The target is an Ecp2 effector protein-like domain-containing protein from the fungus Apiospora. Its site consists mainly of strands, bordered by loops and part of a helix, and its partner here is a 64-residue minibinder.

Target sequence: MRLATSAIYLLGLAAAKAQKRQANNKNVSVEYGSFRNAADICDDTSWNDETIPDKSPTISDCERLRLDMENDRRTRNMMFRVKKGGFDQSNLSVVAVTSYGTCTFAFSPNPGSHINWDFSKFSVGAGDIAGILNTTIHEHDHNGRTGTSGVMRCHDKSKGHGDSDIFWKVYNPETEVHGH

Starting binder sequence: NLDDTFERFRVTFELDGRPVRVIAAFPRGRPTATATLRFRGRRYRADITKIGDRDFDVVVRELA

Co-folded model of the target and the binder:
């Protein structure tokens, strides 16, 4: 009997529960194949290093989330949408859209942007999230912890949508102040 | 109730002849911040040092 196999199974059950936190907000929807390459709609972005010792996500949890997002990108052409009314109007408030364990990706429309606020929804693809997590993991690792935020330019091709800037965060909402 | 661990500034610098703006997050009491950016399909690291109230020294290098 392999001890590692038994431990992996038990950890897998816990990981599966954490993995199911996608789209648990009524203002967040998950869409598949909305248009060609709907999982990859963003290009330019920044990463601000906001890692807080003992509070920020673990690298391992963010790597699991990254792998889940890459799988959803590849197999489902998956994107997340958040209704405009789902955002708190306070500065830098974000809506969590996907997580694994300590690692949550969240976003809002960029409050300092003049890009079209008339859209009813704002979107980010699973591939865009995977790309954010990849750089977060490899460039912003502090002793096994990481936390980042940034502004990303996205191009939703759905009818009645267009270009937007979004403010995003990779953070741990269980240990960090909400909306930062 | 807001996270006050970081002090954030808008920092503008030139990259390939074009203005680029980032939000630099400085741990309170620390004069340095690290940013990464993806710009026109290429990746960069920016090491930003605060040298005055609104004055910053930016060192940028391209990442592989």
């Amino acid at each position: 009997m392999r001890l590692a196999t038994s431990a992996i199974y038990l950890l897998g059950l816990a990981a599966a529960k954490a993995q199911k936190r996608q789209a648990n907000n009524k203002n967040v929807s998950v869409e598949y194949g909305s248009f060609r390459n709907a999982a990859d709609i963003c290009d330019d972005t920044s990463w601000n290093d906001e890692t807080i010792p003992d509070k920020s996500p673990t690298i391992s949890d963010c790597e699991r989330l990254r792998l889940d997002m890459e799988n959803d990108r590849r197999t489902r052409n998956m994107m997340f949408r958040v209704k405009k009314g789902g955002f708190d109007q306070s500065n830098l408030s974000v809506v969590a859209v996907t997580s694994y364990g300590t690692c949550t990706f969240a976003f809002s429309p960029n409050p300092g942007s003049h890009i079209n606020w008339d859209f009813s929804k704002f979107s980010v693809g699973a591939g865009d999230i995977a790309g954010i997590l990849n750089t977060t993991i490899h460039e912003h690792d502090h002793n096994g912890r990481t936390g980042t935020s940034g502004v990303m330019r996205c191009h939703d091709k759905s009818k009645g949508h267009g270009d937007s800037d979004i403010f995003w965060k990779v953070y741990n909402p269980e240990t960090e102040v909400h909306g930062h | 109730n807001l996270d006050d661990t970081f002090e954030r500034f808008r920092v503008t610098f030139e990259l390939d002849g074009r203005p680029v703006r980032v939000i630099a997050a400085f741990p309170r009491g620390r004069p340095t911040a690290t940013a990464t950016l993806r710009f026109r399909g290429r990746r960069y690291r920016a090491d930003i040092t605060k040298i005055g109230d609104r004055d910053f020294d930016v060192v940028v290098r391209e990442l592989a």

All structures and binding effects below are predictions from a model, not laboratory measurements. Mutations are always in the binder, and each mutant is built from and compared with the working design, the highest-ranked sequence up to that point.

What does L37W+R43N do to the starting design?

Result: The mutant ranks far lower, and the model cannot place it reliably on the target. Binder L37, on strand 3, originally rests against target S46, while R43, on strand 4, forms a salt bridge with target E139. Tryptophan may crowd the site and asparagine lacks the charge for that bridge, so either could be responsible.

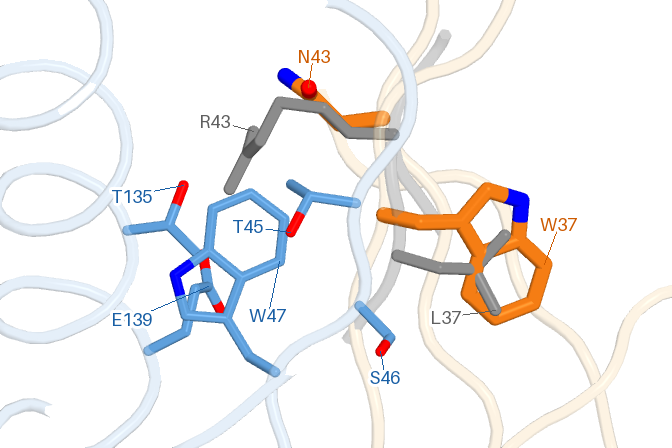
L37W+R43N laid onto the earlier pose near target S46 and E139, with old side chains gray, new ones orange and target residues blue. Throughout, dashed lines are the polar contacts of just the one model drawn; the text follows the consensus of the predictions, so the two can differ.

How does L2I+R38E fare?

Result: It is strongly disfavored by the calculation, with no dependable binding arrangement. Binder L2, in a loop, only grazes target H180. R38, on strand 3, pairs its backbone with target T45, hydrogen-bonds to the backbone of target D43 and lies against target T45 and W47. Putting glutamate beside this acidic stretch seems the likelier problem, though it is not tested alone.

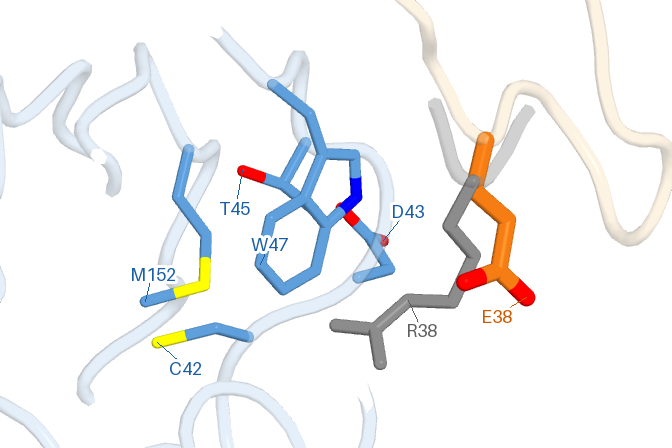
R38E beside target D43, T45 and W47.

What happens with T5E+I23L?

Result: Predicted binding is stronger, and this becomes the working design. Binder loop residue T5 scarcely reaches target I52, whereas glutamate rests on it and forms a salt bridge with target K55. On strand 2, L23 keeps the backbone hydrogen bond to target N48 but loses isoleucine's contact with target V151. The new charge pair plausibly supplies the gain.

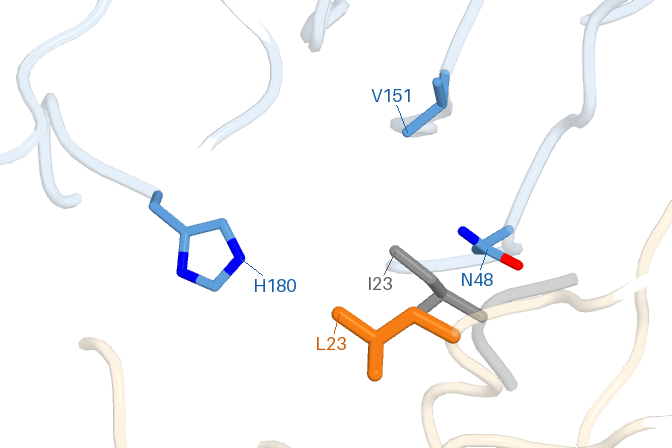
I23L with target N48, V151 and H180.

What is the effect of E5W+R45N?

Result: The mutant ranks lower and is set aside. Tryptophan lies against target I52 and K55 but cannot form glutamate's salt bridge. On binder strand 4, R45N gives up a salt bridge with target E139. Binder L37 gains contact with target S46, which apparently does not make up for the lost charge pairing.

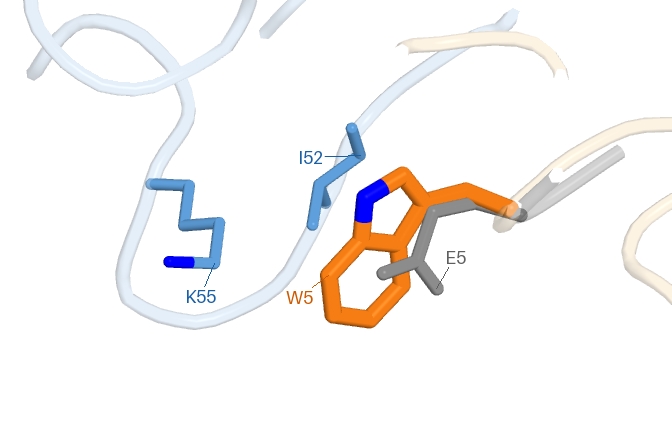
E5W next to target I52 and K55.

How does N1Q+L37F compare?

Result: It ranks much lower, and its placement is uncertain. Binder N1 has no lasting target contact, while L37 lightly brushes target T45, S46 and W47. Together with the tryptophan mutant, this suggests that position 37 has little room for an aromatic ring.

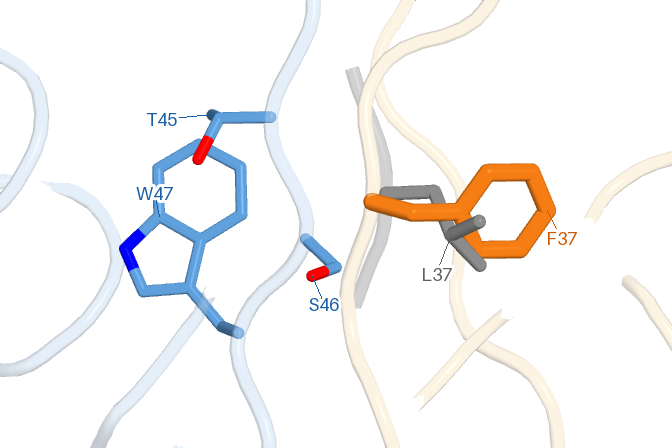
L37F laid onto the earlier pose beside target T45, S46 and W47.

What follows from R8K+R38S?

Result: The calculation strongly disfavors it and finds no convincing complex. Binder R8, on strand 1, forms a salt bridge with target E50; lysine keeps the charge but changes the reach and geometry. Serine at 38 could still offer backbone pairing, but is probably too short to cover target T45 and W47.

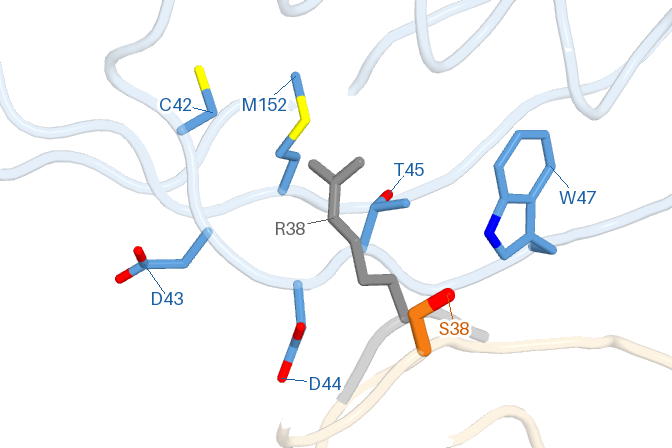
R38S near target D43, D44, T45 and W47.

Where does F6N+R38K rank?

Result: It ranks far lower, again without a reliable placement. Binder F6, on strand 1, sits against target E50 and I52, and asparagine offers much less nonpolar surface. Keeping a positive charge at 38 does not preserve the complex here, although the accompanying mutation prevents a verdict on lysine itself.

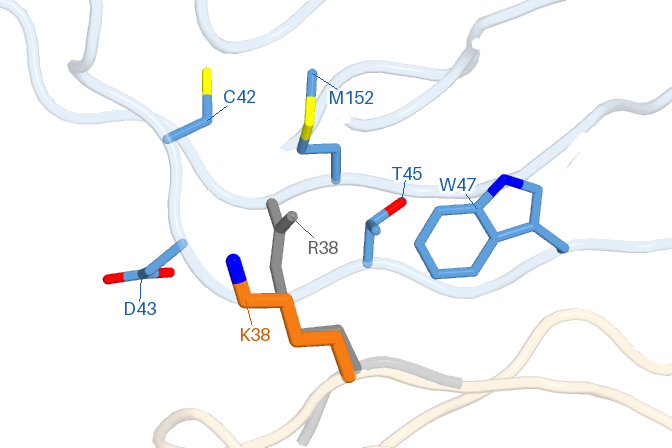
R38K with target D43, T45 and W47.

What does L23V+A35T do?

Result: It is favored by the calculation, and both mutations carry forward. V23 keeps the backbone hydrogen bond to target N48 and adds nonpolar contact with target V151 and F167. On strand 3, threonine hydrogen-bonds to target N48, which alanine hardly touches.

The binder also shifts, bringing A25 against target N48 and L37 against target S46. It loses the E5 salt bridge to target K55, the T34 backbone bond to target D49 and the T36 packing against target W47. The new fit seems to outweigh these losses, but neither mutation can take sole credit.

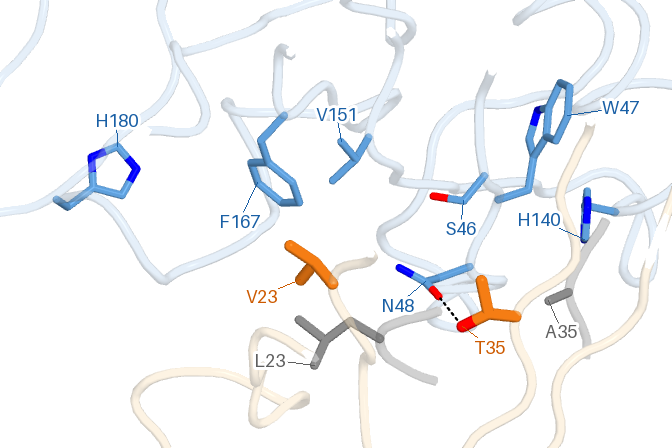
L23V+A35T among target W47, N48, V151 and F167.

How does the design respond to V23L+T35S?

Result: Predicted binding is much weaker, so V23 and T35 stay. Both positions keep their hydrogen bonds to target N48, and binder R10 gains contact with target G112. Leucine still touches target F167 but trades target V151 for P111. The contacts do not readily explain so large a drop; the compact, beta-branched shapes of valine and threonine may matter.

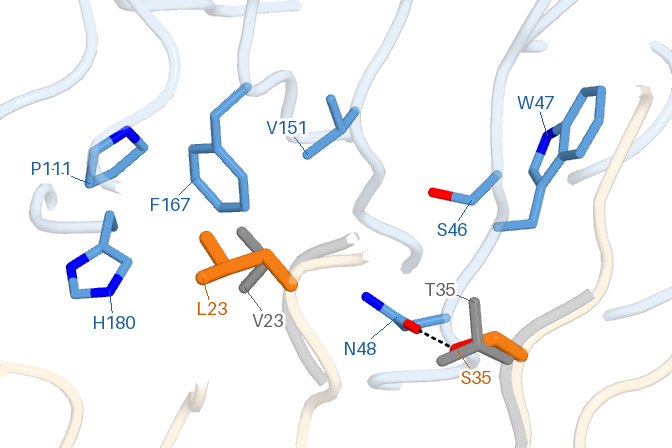
V23L+T35S among target N48, P111, V151 and F167.

What happens with D3F+F6I?

Result: The mutant is disfavored by the calculation. Binder loop residue D3 only skims target V177, and phenylalanine there finds no steady partner. I6 retains target E50 but loses target I52, which binder E5 also leaves. Although R8 gains contact with target F167, uncovering the nonpolar I52 is a plausible cost.

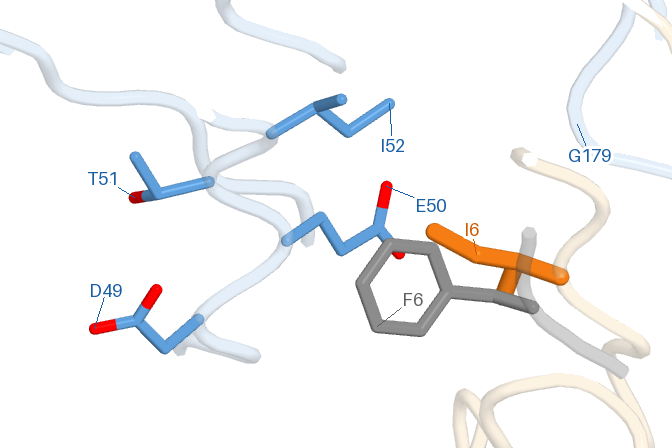
F6I beside target E50 and I52.

How does E5A+F6M fare?

Result: It ranks far lower. Alanine loses glutamate's contact with target I52, and methionine holds target E50 without covering I52. A flexible nonpolar chain may be a poor substitute for the flat ring, though shortening residue 5 could also contribute.

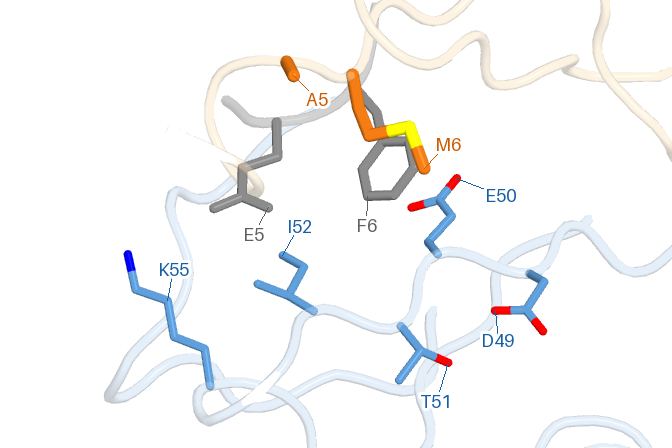
E5A+F6M near target E50, I52 and K55.

What is the effect of F6S+R43F?

Result: Predicted binding is far weaker. Serine loses target E50 and I52, while F43 exchanges the salt bridge with target E139 for contact with target W47. The binder moves, adding contacts through T35 and T36 but separating E5 from target I52 and V23 from target F167. The added contacts apparently cannot replace those lost.

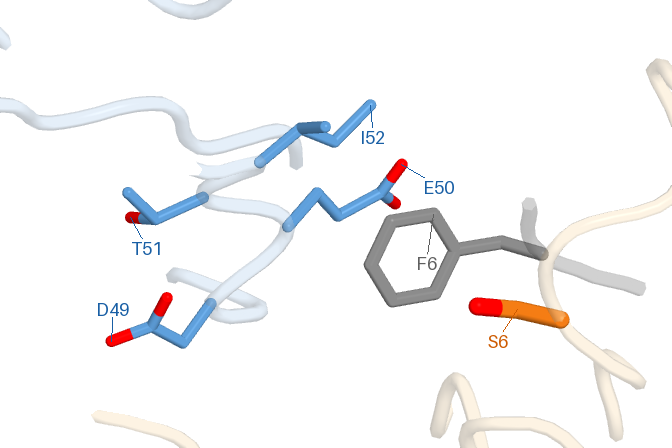
F6S with target D49, E50, T51 and I52.

Where does L37R+F39V rank?

Result: It ranks much lower, and no trustworthy pose emerges. Both positions lie on binder strand 3, where L37 rests on target S46 and F39 just reaches target D44. A long, charged arginine may fit poorly at 37, or losing the ring at 39 may disturb the binder's own fold.

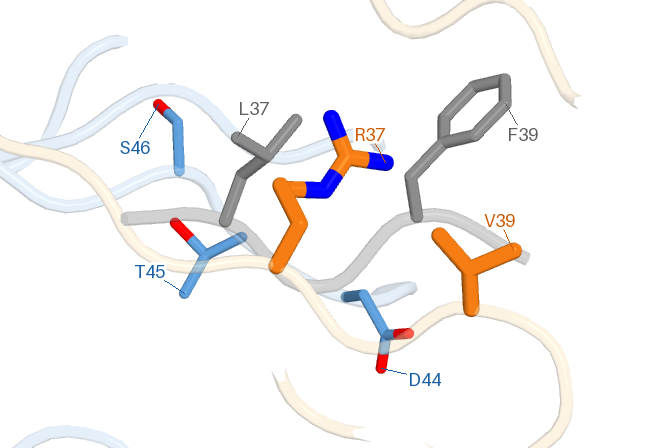
L37R+F39V along target D44, T45 and S46.

What follows from D3R+V22I?

Result: The mutant ranks higher and becomes the working design. Both new side chains make only glancing contact, R3 with target V177 and H180, and I22, on strand 2, with target S46 and V151. Binder D4, however, now lies against target V177 and H180 and hydrogen-bonds to the backbone of target G179, while R38 loses its bond to target D43. The benefit may be indirect, through better seating of the binder's N-terminal loop.

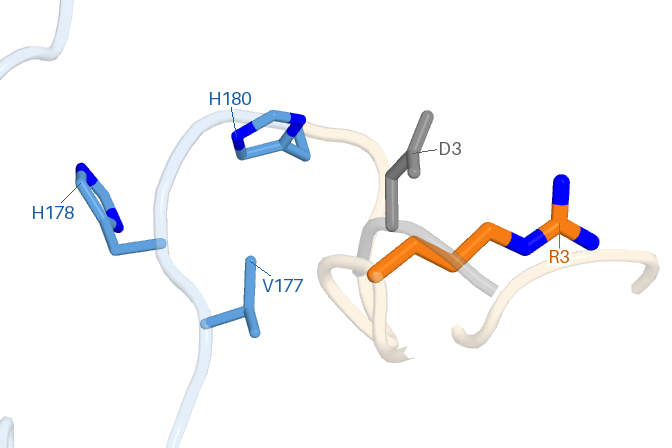
D3R beside target V177, H178 and H180.

How does R38D+R43E compare?

Result: It is heavily disfavored by the calculation, which cannot settle on a placement. In the working design, R38 pairs its backbone with target T45 and R43 bridges to target E139. The replacements would put negative charge near target D43 and E139, making repulsion a reasonable explanation.

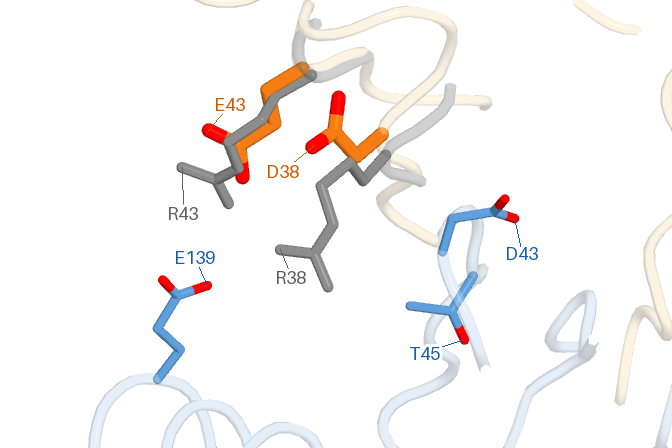
R38D+R43E laid onto the earlier pose near target D43, T45 and E139.

The best design overall is the D3R+V22I mutant, which differs from the start by D3R+T5E+V22I+I23V+A35T. It ranks far higher than the start, and its interface is predicted with confidence.

Final binder sequence: NLRDEFERFRVTFELDGRPVRIVAAFPRGRPTATTTLRFRGRRYRADITKIGDRDFDVVVRELA

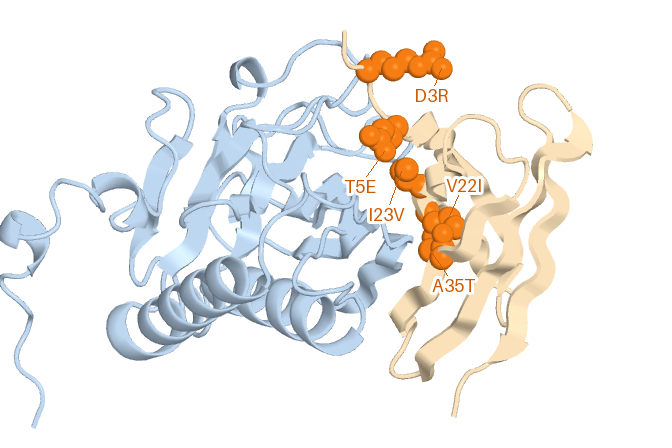
The whole final complex, with the target pale blue, the binder pale orange and side chains that differ from the start as orange spheres.

What does this target want from a binder?

The predictions favor a strand paired with the target's own, binder T36 and R38 bonding backbone to backbone with target W47 and T45. Alongside it, they favor compact branched residues: valine at 23 against target L92, V151 and F167, and threonine at 35 hydrogen-bonded to target N48. They also favor phenylalanine at 6 over target E50 and I52, leucine at 37 and arginine at 38. Complementary charges complete the final model, with binder E5, R8 and R43 meeting target K55, E50 and E139 respectively, while binder D4 holds the target's C-terminal tail.

The calculation disfavors mutants that remove the ring at 6, put aromatic or long charged residues at 37, or replace the arginines at 38 and 43. Because every mutant carries paired mutations, these preferences for individual positions remain inferences.